# Tuning a minibinder against bacterial thioredoxin

The starting design is a 94-residue minibinder that rests its third and fourth helices, and the loop between them, against a bacterial thioredoxin. Nothing here is measured in a lab: the structures and the outcomes are all computed predictions.

Target sequence: MTQQLTKEEFLEKVFNFEEKKDWEYQGDKPALIDFYADWCGPCKMVAPVLEEISEEYGDKMHVYKVNTDEQQELSMAFGIQSIPSLLFIPMGEKPQMAQGALPKETLLQAMKEVLKVE

Starting binder sequence: DRVRRIVERIRRLSEERADRFYDRAEERVERFFERRGERGEEEDEEEELVREAMRVFFALERQGIFGGYERLAAIIRRSRFREELEEVFEEALQ

Computed backbone of the complex, before any changes:
């Protein structure tokens, strides 16, 4: 089941940019974060796919979501200009961002290549 | 527009010049907000939001995460400090 993050939860679970000068992922597993809004049609199309992924791969990765209307600080901090935007956070490597509602097969391939999850 | 020209100049920097630019730009942005506090200007929610966004931008950019250009443009264009930030980054490019 996907987990919604507030700014405070993001600081605790992902990256505490209030205390760290450089990117430092704080999680114990790779993560995928969906930046979305309730009014966004394409966001609604990708959400059930991400829920399926969260259920199937929950022991190997985290699946989070951030409501950009409710978490404007996070949206601005990550320069979100279009939604959905998907943030892929691997262990020990630099994160990557993808834009748009991606088909499930595309998401699974990115999870394999970027997060090393299959 | 002015933000686009700034981003284009940043994109053309060599690796060495980009490192010096980001260090200088970060210092200038920090000083800009620090001076507002020293003049007794109250920090509102929008100023706090912009300052945090810049902190995250520099944290990611120093490590080459996401390439930077469109994110910086988005932050500057959305900010009520747009003109001041444009000047800060232009000065850092010199």
């Amino acid at each position: 089941m996907t987990q919604q993050l507030t700014k405070e939860e993001f600081l605790e679970k992902v990256f505490n940019f209030e205390e760290k000068k450089d990117w430092e992922y704080q999680g114990d597993k790779p993560a995928l974060i969906d930046f979305y809004a309730d009014w966004c049609g394409p966001c609604k199309m990708v959400a059930p796919v991400l829920e399926e992924i969260s259920e199937e791969y929950g022991d190997k990765m985290h699946v989070y979501k951030v409501n950009t209307d409710e978490q404007q600080e996070l949206s601005m901090a990550f320069g979100i200009q279009s939604i959905p935007s998907l943030l892929f956070i691997p262990m020990g490597e630099k994160p990557q961002m993808a834009q748009g509602a991606l088909p499930k097969e595309t998401l699974l391939q990115a999870m394999k290549e970027v997060l090393k999850v299959e | 527009d002015r933000v686009r020209r700034i981003v284009e100049r940043i994109r053309r920097l060599s690796e060495e010049r980009a490192d010096r630019f980001y260090d200088r730009a970060e210092e200038r942005v920090e000083r800009f907000f620090e001076r507002r506090g020293e003049r007794g200007e109250e920090e509102d929610e929008e100023e706090e939001l912009v300052r945090e966004a810049m902190r995250v931008f520099f944290a990611l950019e120093r490590q080459g995460i996401f390439g930077g250009y469109e994110r910086l443009a988005a932050i500057i264009r959305r900010s009520r400090f747009r003109e001041e930030l444009e000047e800060v980054f232009e000065e850092a490019l010199q």

On the binder's third helix, Leu49, Val50 and Ala53 gather around target Met76, while Val56, Ala59 and Leu60 meet an aromatic patch formed by target Phe15, Phe17, Trp23 and Phe78. Binder Glu52 and Arg62 form salt bridges with target Lys7 and Asp22, respectively. The binder's loop lies along target residues Lys94 to Met97, and its fourth helix reaches target Gly79 and Gln81.

Every mutation below is in the binder, and each mutant is built from, and compared with, the best design so far.

Mutant 1. Problem: Binder Arg55 only grazes target Phe17 and Glu18, while binder Phe66 nestles against target Leu87, Pro95, Gln96 and Met97. Is R55M with F66M a favourable change? Solution: No, it is predicted to be unfavourable, and the starting design stays. The mutant has no reliable placement on the target. Flexible methionine may cover that largely nonpolar patch less well than a ring, though either mutation could be responsible.

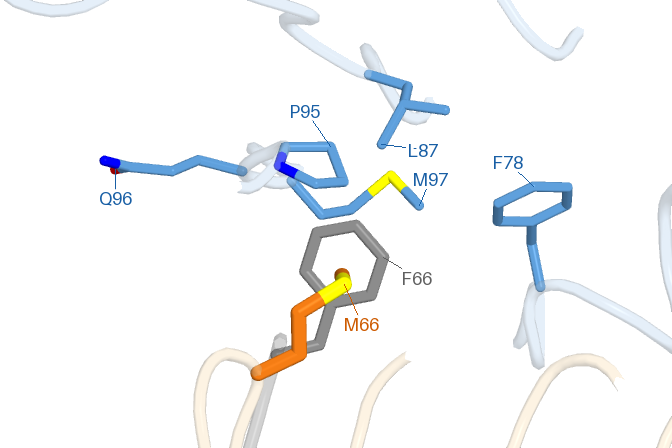
F66M beside target Leu87, Pro95 and Met97, with the old side chain gray, the new one orange and target residues blue. Each close-up shows one of several predicted models, with close polar atoms joined by dashes; the text follows the consensus of the predictions, so the two can differ.

Mutant 2. Problem: Binder Val50 touches target Met76, and binder Arg55 brushes target Phe17 and Glu18. Is the design improved by V50L and R55S? Solution: It appears not; predicted binding worsens, and both are dropped. The modelled complex is too uncertain to show new contacts or explain the loss.

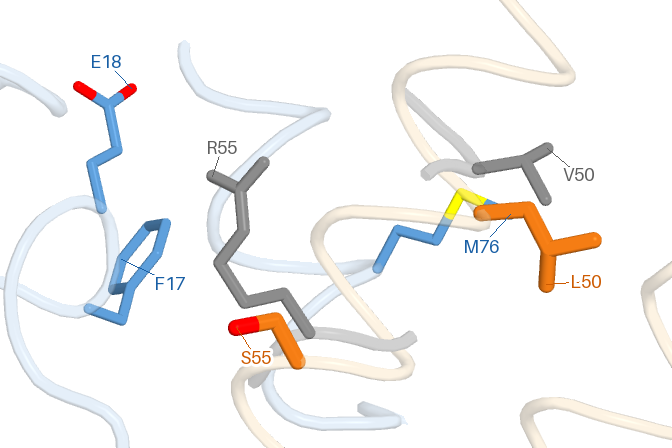
R55S and V50L with target Phe17, Glu18 and Met76.

Mutant 3. Problem: Binder Glu52 pairs with target Lys7 but also sits near the negatively charged target Glu18. Binder Ala53 touches target Met76. Assume E52A and A53F are introduced: is binding predicted to drop? Solution: No, it is predicted to rise, and both carry forward. Ala52 now meets target Glu73 and Ala77, and Phe53 spreads across target Met76, Ala77 and Gly79. Other contacts shift, with binder Ile75 reaching target Met76 as binder Val50 leaves it. Less charge repulsion and more buried nonpolar surface may both contribute.

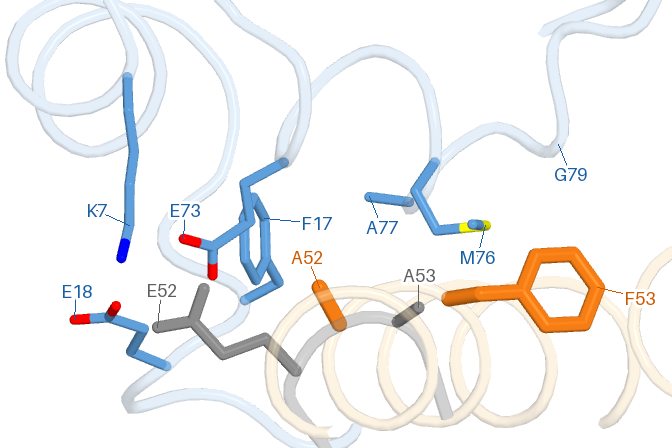
E52A and A53F among target Lys7, Glu18, Glu73, Met76 and Ala77.

Mutant 4. Problem: Binder Arg71 now hydrogen-bonds to the backbone of target Phe78 and leans on target Gly79. For someone deciding whether to order R71S, should it bind better or worse? Solution: Neither; predicted binding is about the same, so arginine stays. Ser71 hydrogen-bonds to the target's Gly79 backbone and to its Gln81, apparently an even trade of polar contacts.

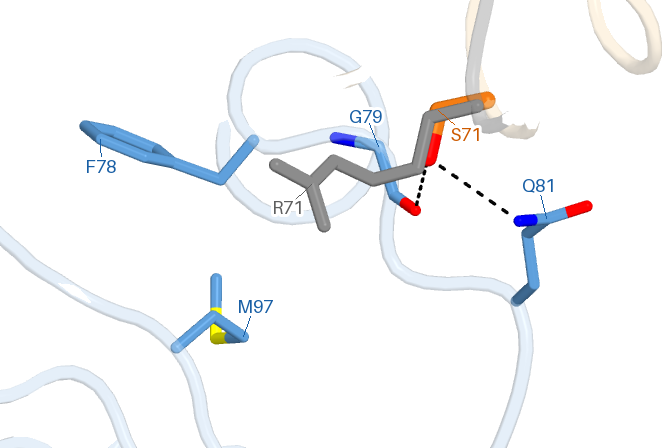
R71S beside target Phe78, Gly79 and Gln81.

Mutant 5. Problem: Binder Leu49 lies against target Gln72, Glu73 and Met76, and binder Phe53 covers target Met76, Ala77 and Gly79. Hypothetically, would L49N with F53R make binding worse or better? Solution: Far worse, by prediction, and neither is kept. No dependable bound arrangement emerges. Two polar replacements probably strip the hydrophobic cover from target Met76, although their separate costs are unknown.

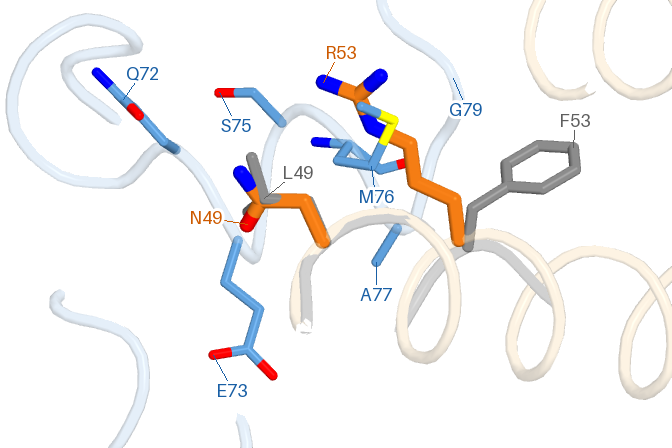
F53R and L49N laid onto the earlier design's pose, near target Gln72, Glu73, Met76 and Ala77.

Mutant 6. Problem: Binder Val56 sits among target Phe17, Ala77 and Phe78, while binder Gln63 skims target Asp22, Trp23 and Lys94. A quick check on V56I with Q63H: gain, loss or wash? Solution: A large predicted loss, so both are set aside. The binder's position becomes uncertain. Isoleucine adds just one carbon, which could matter in a snug pocket, but the histidine may also be to blame.

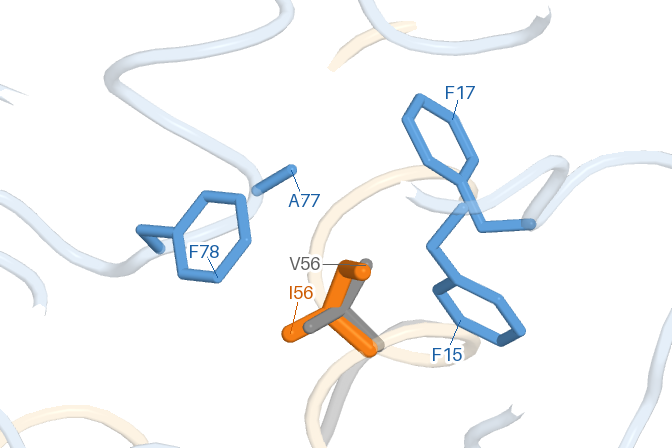
V56I with target Phe15, Phe17, Ala77 and Phe78.

Mutant 7. Problem: Binder Leu49 contacts target Gln72, Glu73 and Met76, and binder Val56 contacts target Phe17, Ala77 and Phe78. Is L49T with V56F favourable? Solution: No, it is predicted to be strongly unfavourable, and the pair is discarded. There is no trustworthy complex to inspect. Threonine may offer too little nonpolar surface at one site, and phenylalanine too much bulk at the other.

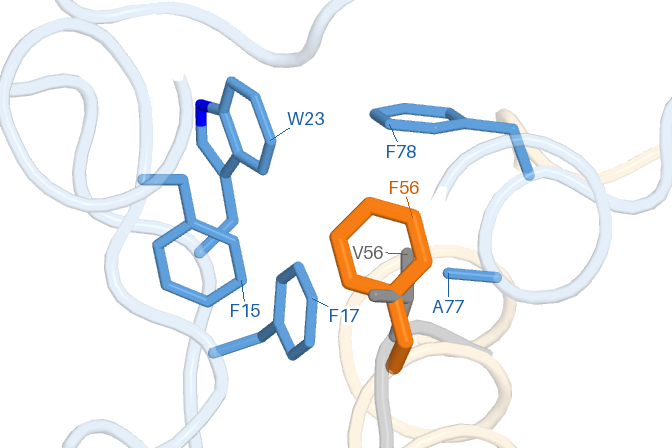
V56F among target Phe17, Trp23, Ala77 and Phe78.

Mutant 8. Problem: Binder Val56 has only nonpolar partners in target Phe17, Ala77 and Phe78. Does V56Q alone improve the design? Solution: It appears not; predicted binding falls sharply, and valine stays. Although the new contacts cannot be read with confidence, this loss belongs to a single position. Glutamine is longer and polar, and its amide would probably give up water without finding good hydrogen-bond partners.

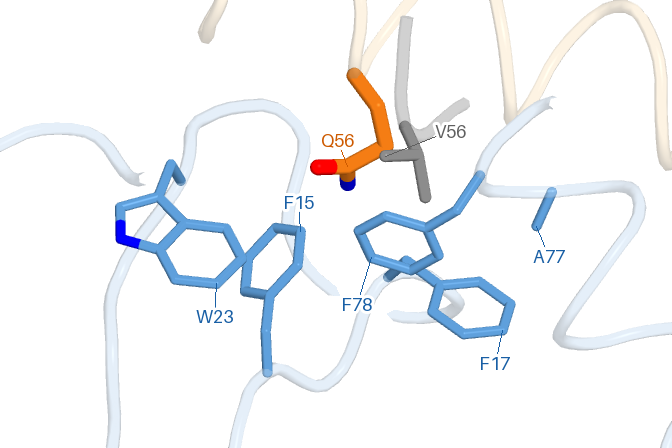
V56Q among target Phe17, Trp23, Ala77 and Phe78.

Mutant 9. Problem: Binder Ala52 fits against target Glu73 and Ala77, and Ile65 in the binder's loop touches target Lys94. Suppose A52Y and I65W go in: is binding predicted to drop? Solution: Yes, it is predicted to drop, so neither is retained. The binder finds no convincing seat on the target. Either large ring could crowd its surroundings.

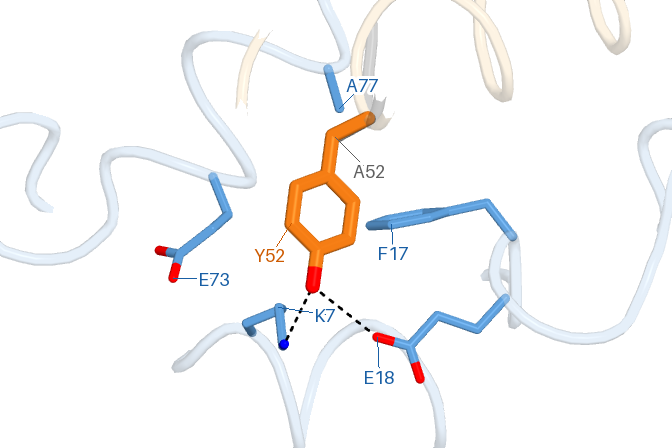
A52Y near target Lys7, Phe17, Glu73 and Ala77.

Mutant 10. Problem: I65G removes the binder side chain that rests on target Lys94. If ordered, should this mutant bind better or worse than the best design so far? Solution: Far better, according to the prediction, and I65G carries forward. Gly65 hardly reaches target Lys94, while binder Arg55 settles against target Phe17. These small contact changes do not explain so large a gain. Glycine allows backbone angles that isoleucine disfavours, so it may let the loop turn with less strain.

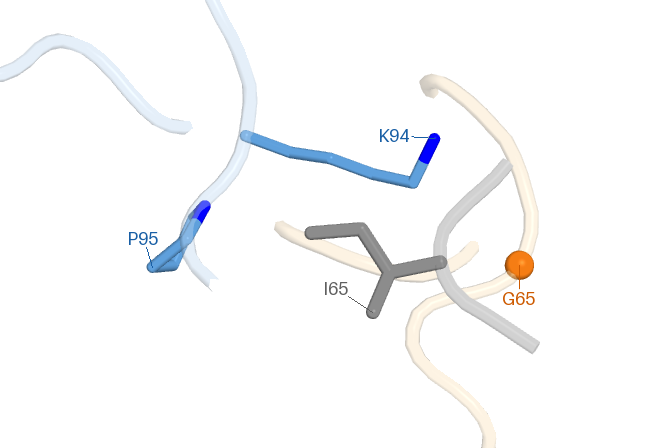
I65G beside target Lys94 and Pro95.

Mutant 11. Problem: Binder Glu48 presses against target Glu73, putting two negative charges together. Binder Arg71 hydrogen-bonds to the backbone of target Phe78 and Gly79. Would E48R with R71N make binding worse or better? Solution: Better, as modelled, and both are kept. Arg48 only brushes target Glu73, Asn71 hydrogen-bonds to the target's Gly79 backbone and its Gln81, and binder Ala52 loses touch with target Ala77. Serine makes similar bonds in mutant 4 without a gain, so relief of repulsion at position 48 is a plausible reason, though neither mutation is tested alone.

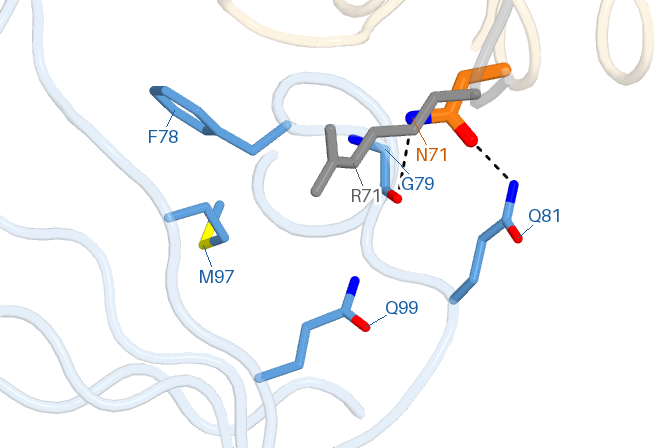
R71N with target Phe78, Gly79 and Gln81.

Mutant 12. Problem: Glu26, on the binder's second helix, touches target Lys21, and Ile75, on its fourth, touches target Met76. E26Q with I75L: gain, loss or wash? Solution: A predicted wash, leaving the best design so far unchanged. Gln26 keeps only faint contact with target Lys21, while Leu75 still meets target Met76. This suggests that the charge at 26 matters little and that either hydrophobic side chain serves at 75.

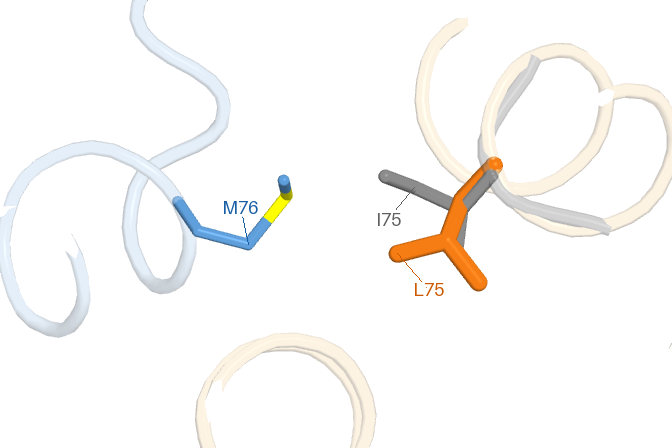
I75L next to target Met76.

Mutant 13. Problem: Binder Ala59 tucks against target Phe15 and Asp22 and shares a backbone hydrogen bond with target Trp23. Binder Asn71 hydrogen-bonds to target Gly79 and Gln81. Is A59V with N71M favourable? Solution: No, the prediction is unfavourable, and both are dropped. Val59 touches target Phe15, Lys21, Asp22 and Trp23, and Met71 touches target Met76, Gly79 and Gln81. However, the hydrogen bonds at both positions vanish, as does the salt bridge from binder Arg62 to target Asp22. The extra packing seems not to repay those losses.

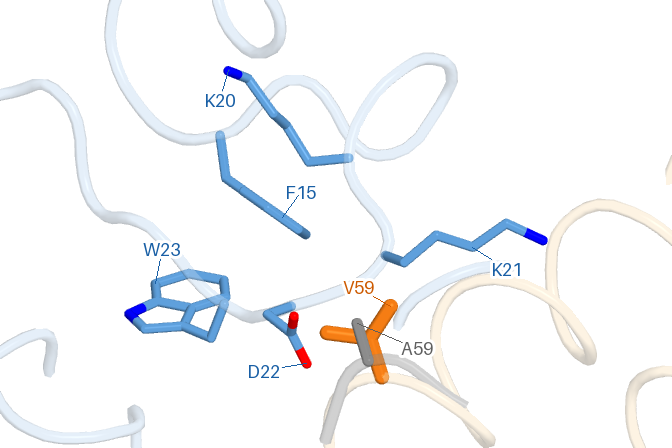
A59V beside target Phe15, Lys21, Asp22 and Trp23.

Mutant 14. Problem: Binder Arg55 rests on target Phe17, and the backbone of binder Gly64 hydrogen-bonds to target Lys94. Is the design improved by R55I and G64Q? Solution: It appears not; predicted binding is far worse, and neither stays. Ile55 preserves the contact with target Phe17, but Gln64 loses the hydrogen bond, and binder Glu26 leaves target Lys21. The loop's shape may depend on glycine at 64, though a cost from R55I cannot be excluded.

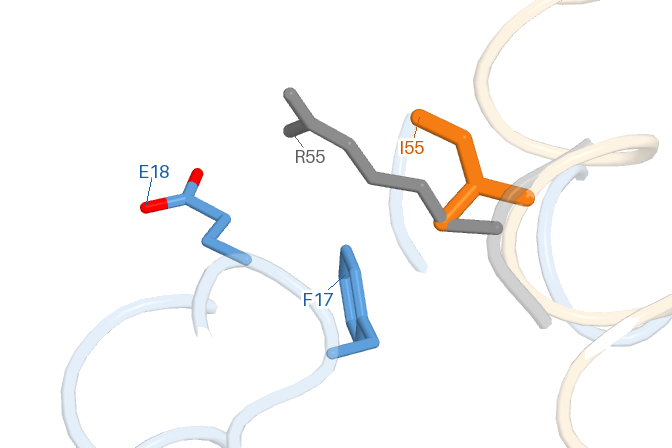
R55I with target Phe17 and Glu18.

Mutant 15. Problem: Binder Arg55 lies against target Phe17, and binder Leu60 against target Trp23 and Pro95. With R55M and L60Y introduced, is binding predicted to drop? Solution: Yes, it is predicted to drop steeply, so both are rejected. The complex is too uncertain to interpret. Tyrosine may be too bulky beside target Trp23, but R55M also appears in the unfavourable mutant 1 and may contribute.

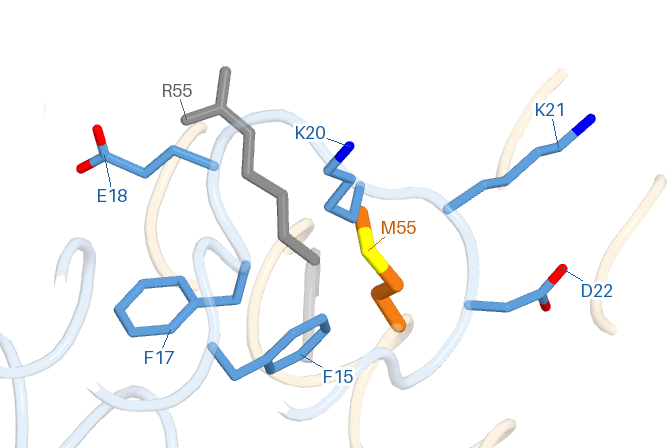
R55M near target Phe15, Phe17 and Glu18.

Mutant 16. Problem: Binder Arg48 grazes target Glu73, and binder Arg62 forms a salt bridge with target Asp22. Before ordering R48Y with R62W, should we expect better or worse binding? Solution: Far worse binding is expected, and both arginines stay. Tyr48 hydrogen-bonds to target Lys7 and Glu18, but Trp62 finds no lasting partner, and binder Ala59 loses its backbone bond to target Trp23. Losing the hold on target Asp22 and Trp23 may outweigh both the tyrosine's contacts and new salt bridges to target Lys21 and Lys94.

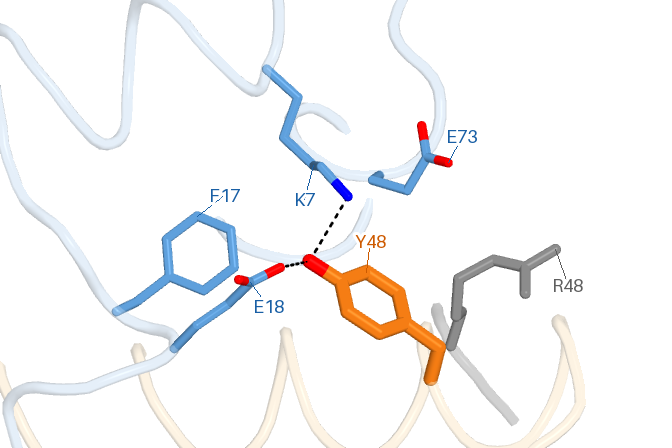
R48Y among target Lys7, Phe17, Glu18 and Glu73.

Mutant 17. Problem: Binder Val56 nests among target Phe17, Ala77 and Phe78, and binder Leu60 meets target Trp23 and Pro95. Would V56F with L60I make binding worse or better? Solution: Far worse in the prediction, and neither is adopted. No reliable binding geometry appears. Crowding at 56 would fit all the larger residues tried there, though isoleucine's different branching at 60 could also hurt.

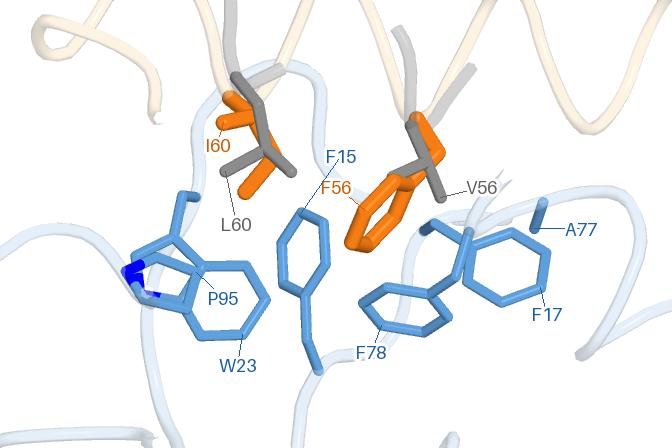
V56F and L60I with target Phe17, Trp23, Phe78 and Pro95.

The best design overall is mutant 11, which carries E48R, E52A, A53F, I65G and R71N. Its interface is modelled with confidence, and it is predicted to bind far better than the starting design.

Final binder sequence: DRVRRIVERIRRLSEERADRFYDRAEERVERFFERRGERGEEEDEEERLVRAFMRVFFALERQGGFGGYENLAAIIRRSRFREELEEVFEEALQ

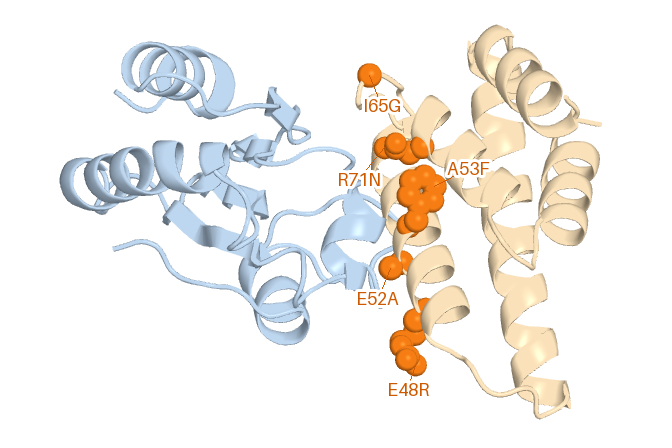
The whole final complex, with the target pale blue, the binder pale orange and the side chains that differ from the start as orange spheres.

So what does this target want from a binder? The predictions favour a closely fitted hydrophobic face on the third helix. Binder Leu49 and Phe53 cover target Met76, joined by isoleucine or leucine at 75, while binder Val56, Ala59 and Leu60 meet the aromatic patch. Position 56 seems to need a small nonpolar side chain, since every mutant that replaces its valine fares far worse.

In the binder's loop, the predictions favour glycine at 65, the clearest gain from a single mutation. Paired mutations also support keeping binder Gly64 and Phe66. Around the edges, the favoured design has Arg62 paired with target Asp22, Arg55 against target Phe17, and a hydrogen-bonding side chain at 71.

The predictions argue against acidic residues at binder positions 48 and 52, near target Glu73 and Glu18, where the final design has arginine and alanine. They also discourage polar residues in the hydrophobic face and extra bulk at 52, 56, 59 or 60, especially when added packing comes at the cost of hydrogen bonds or the salt bridge to target Asp22.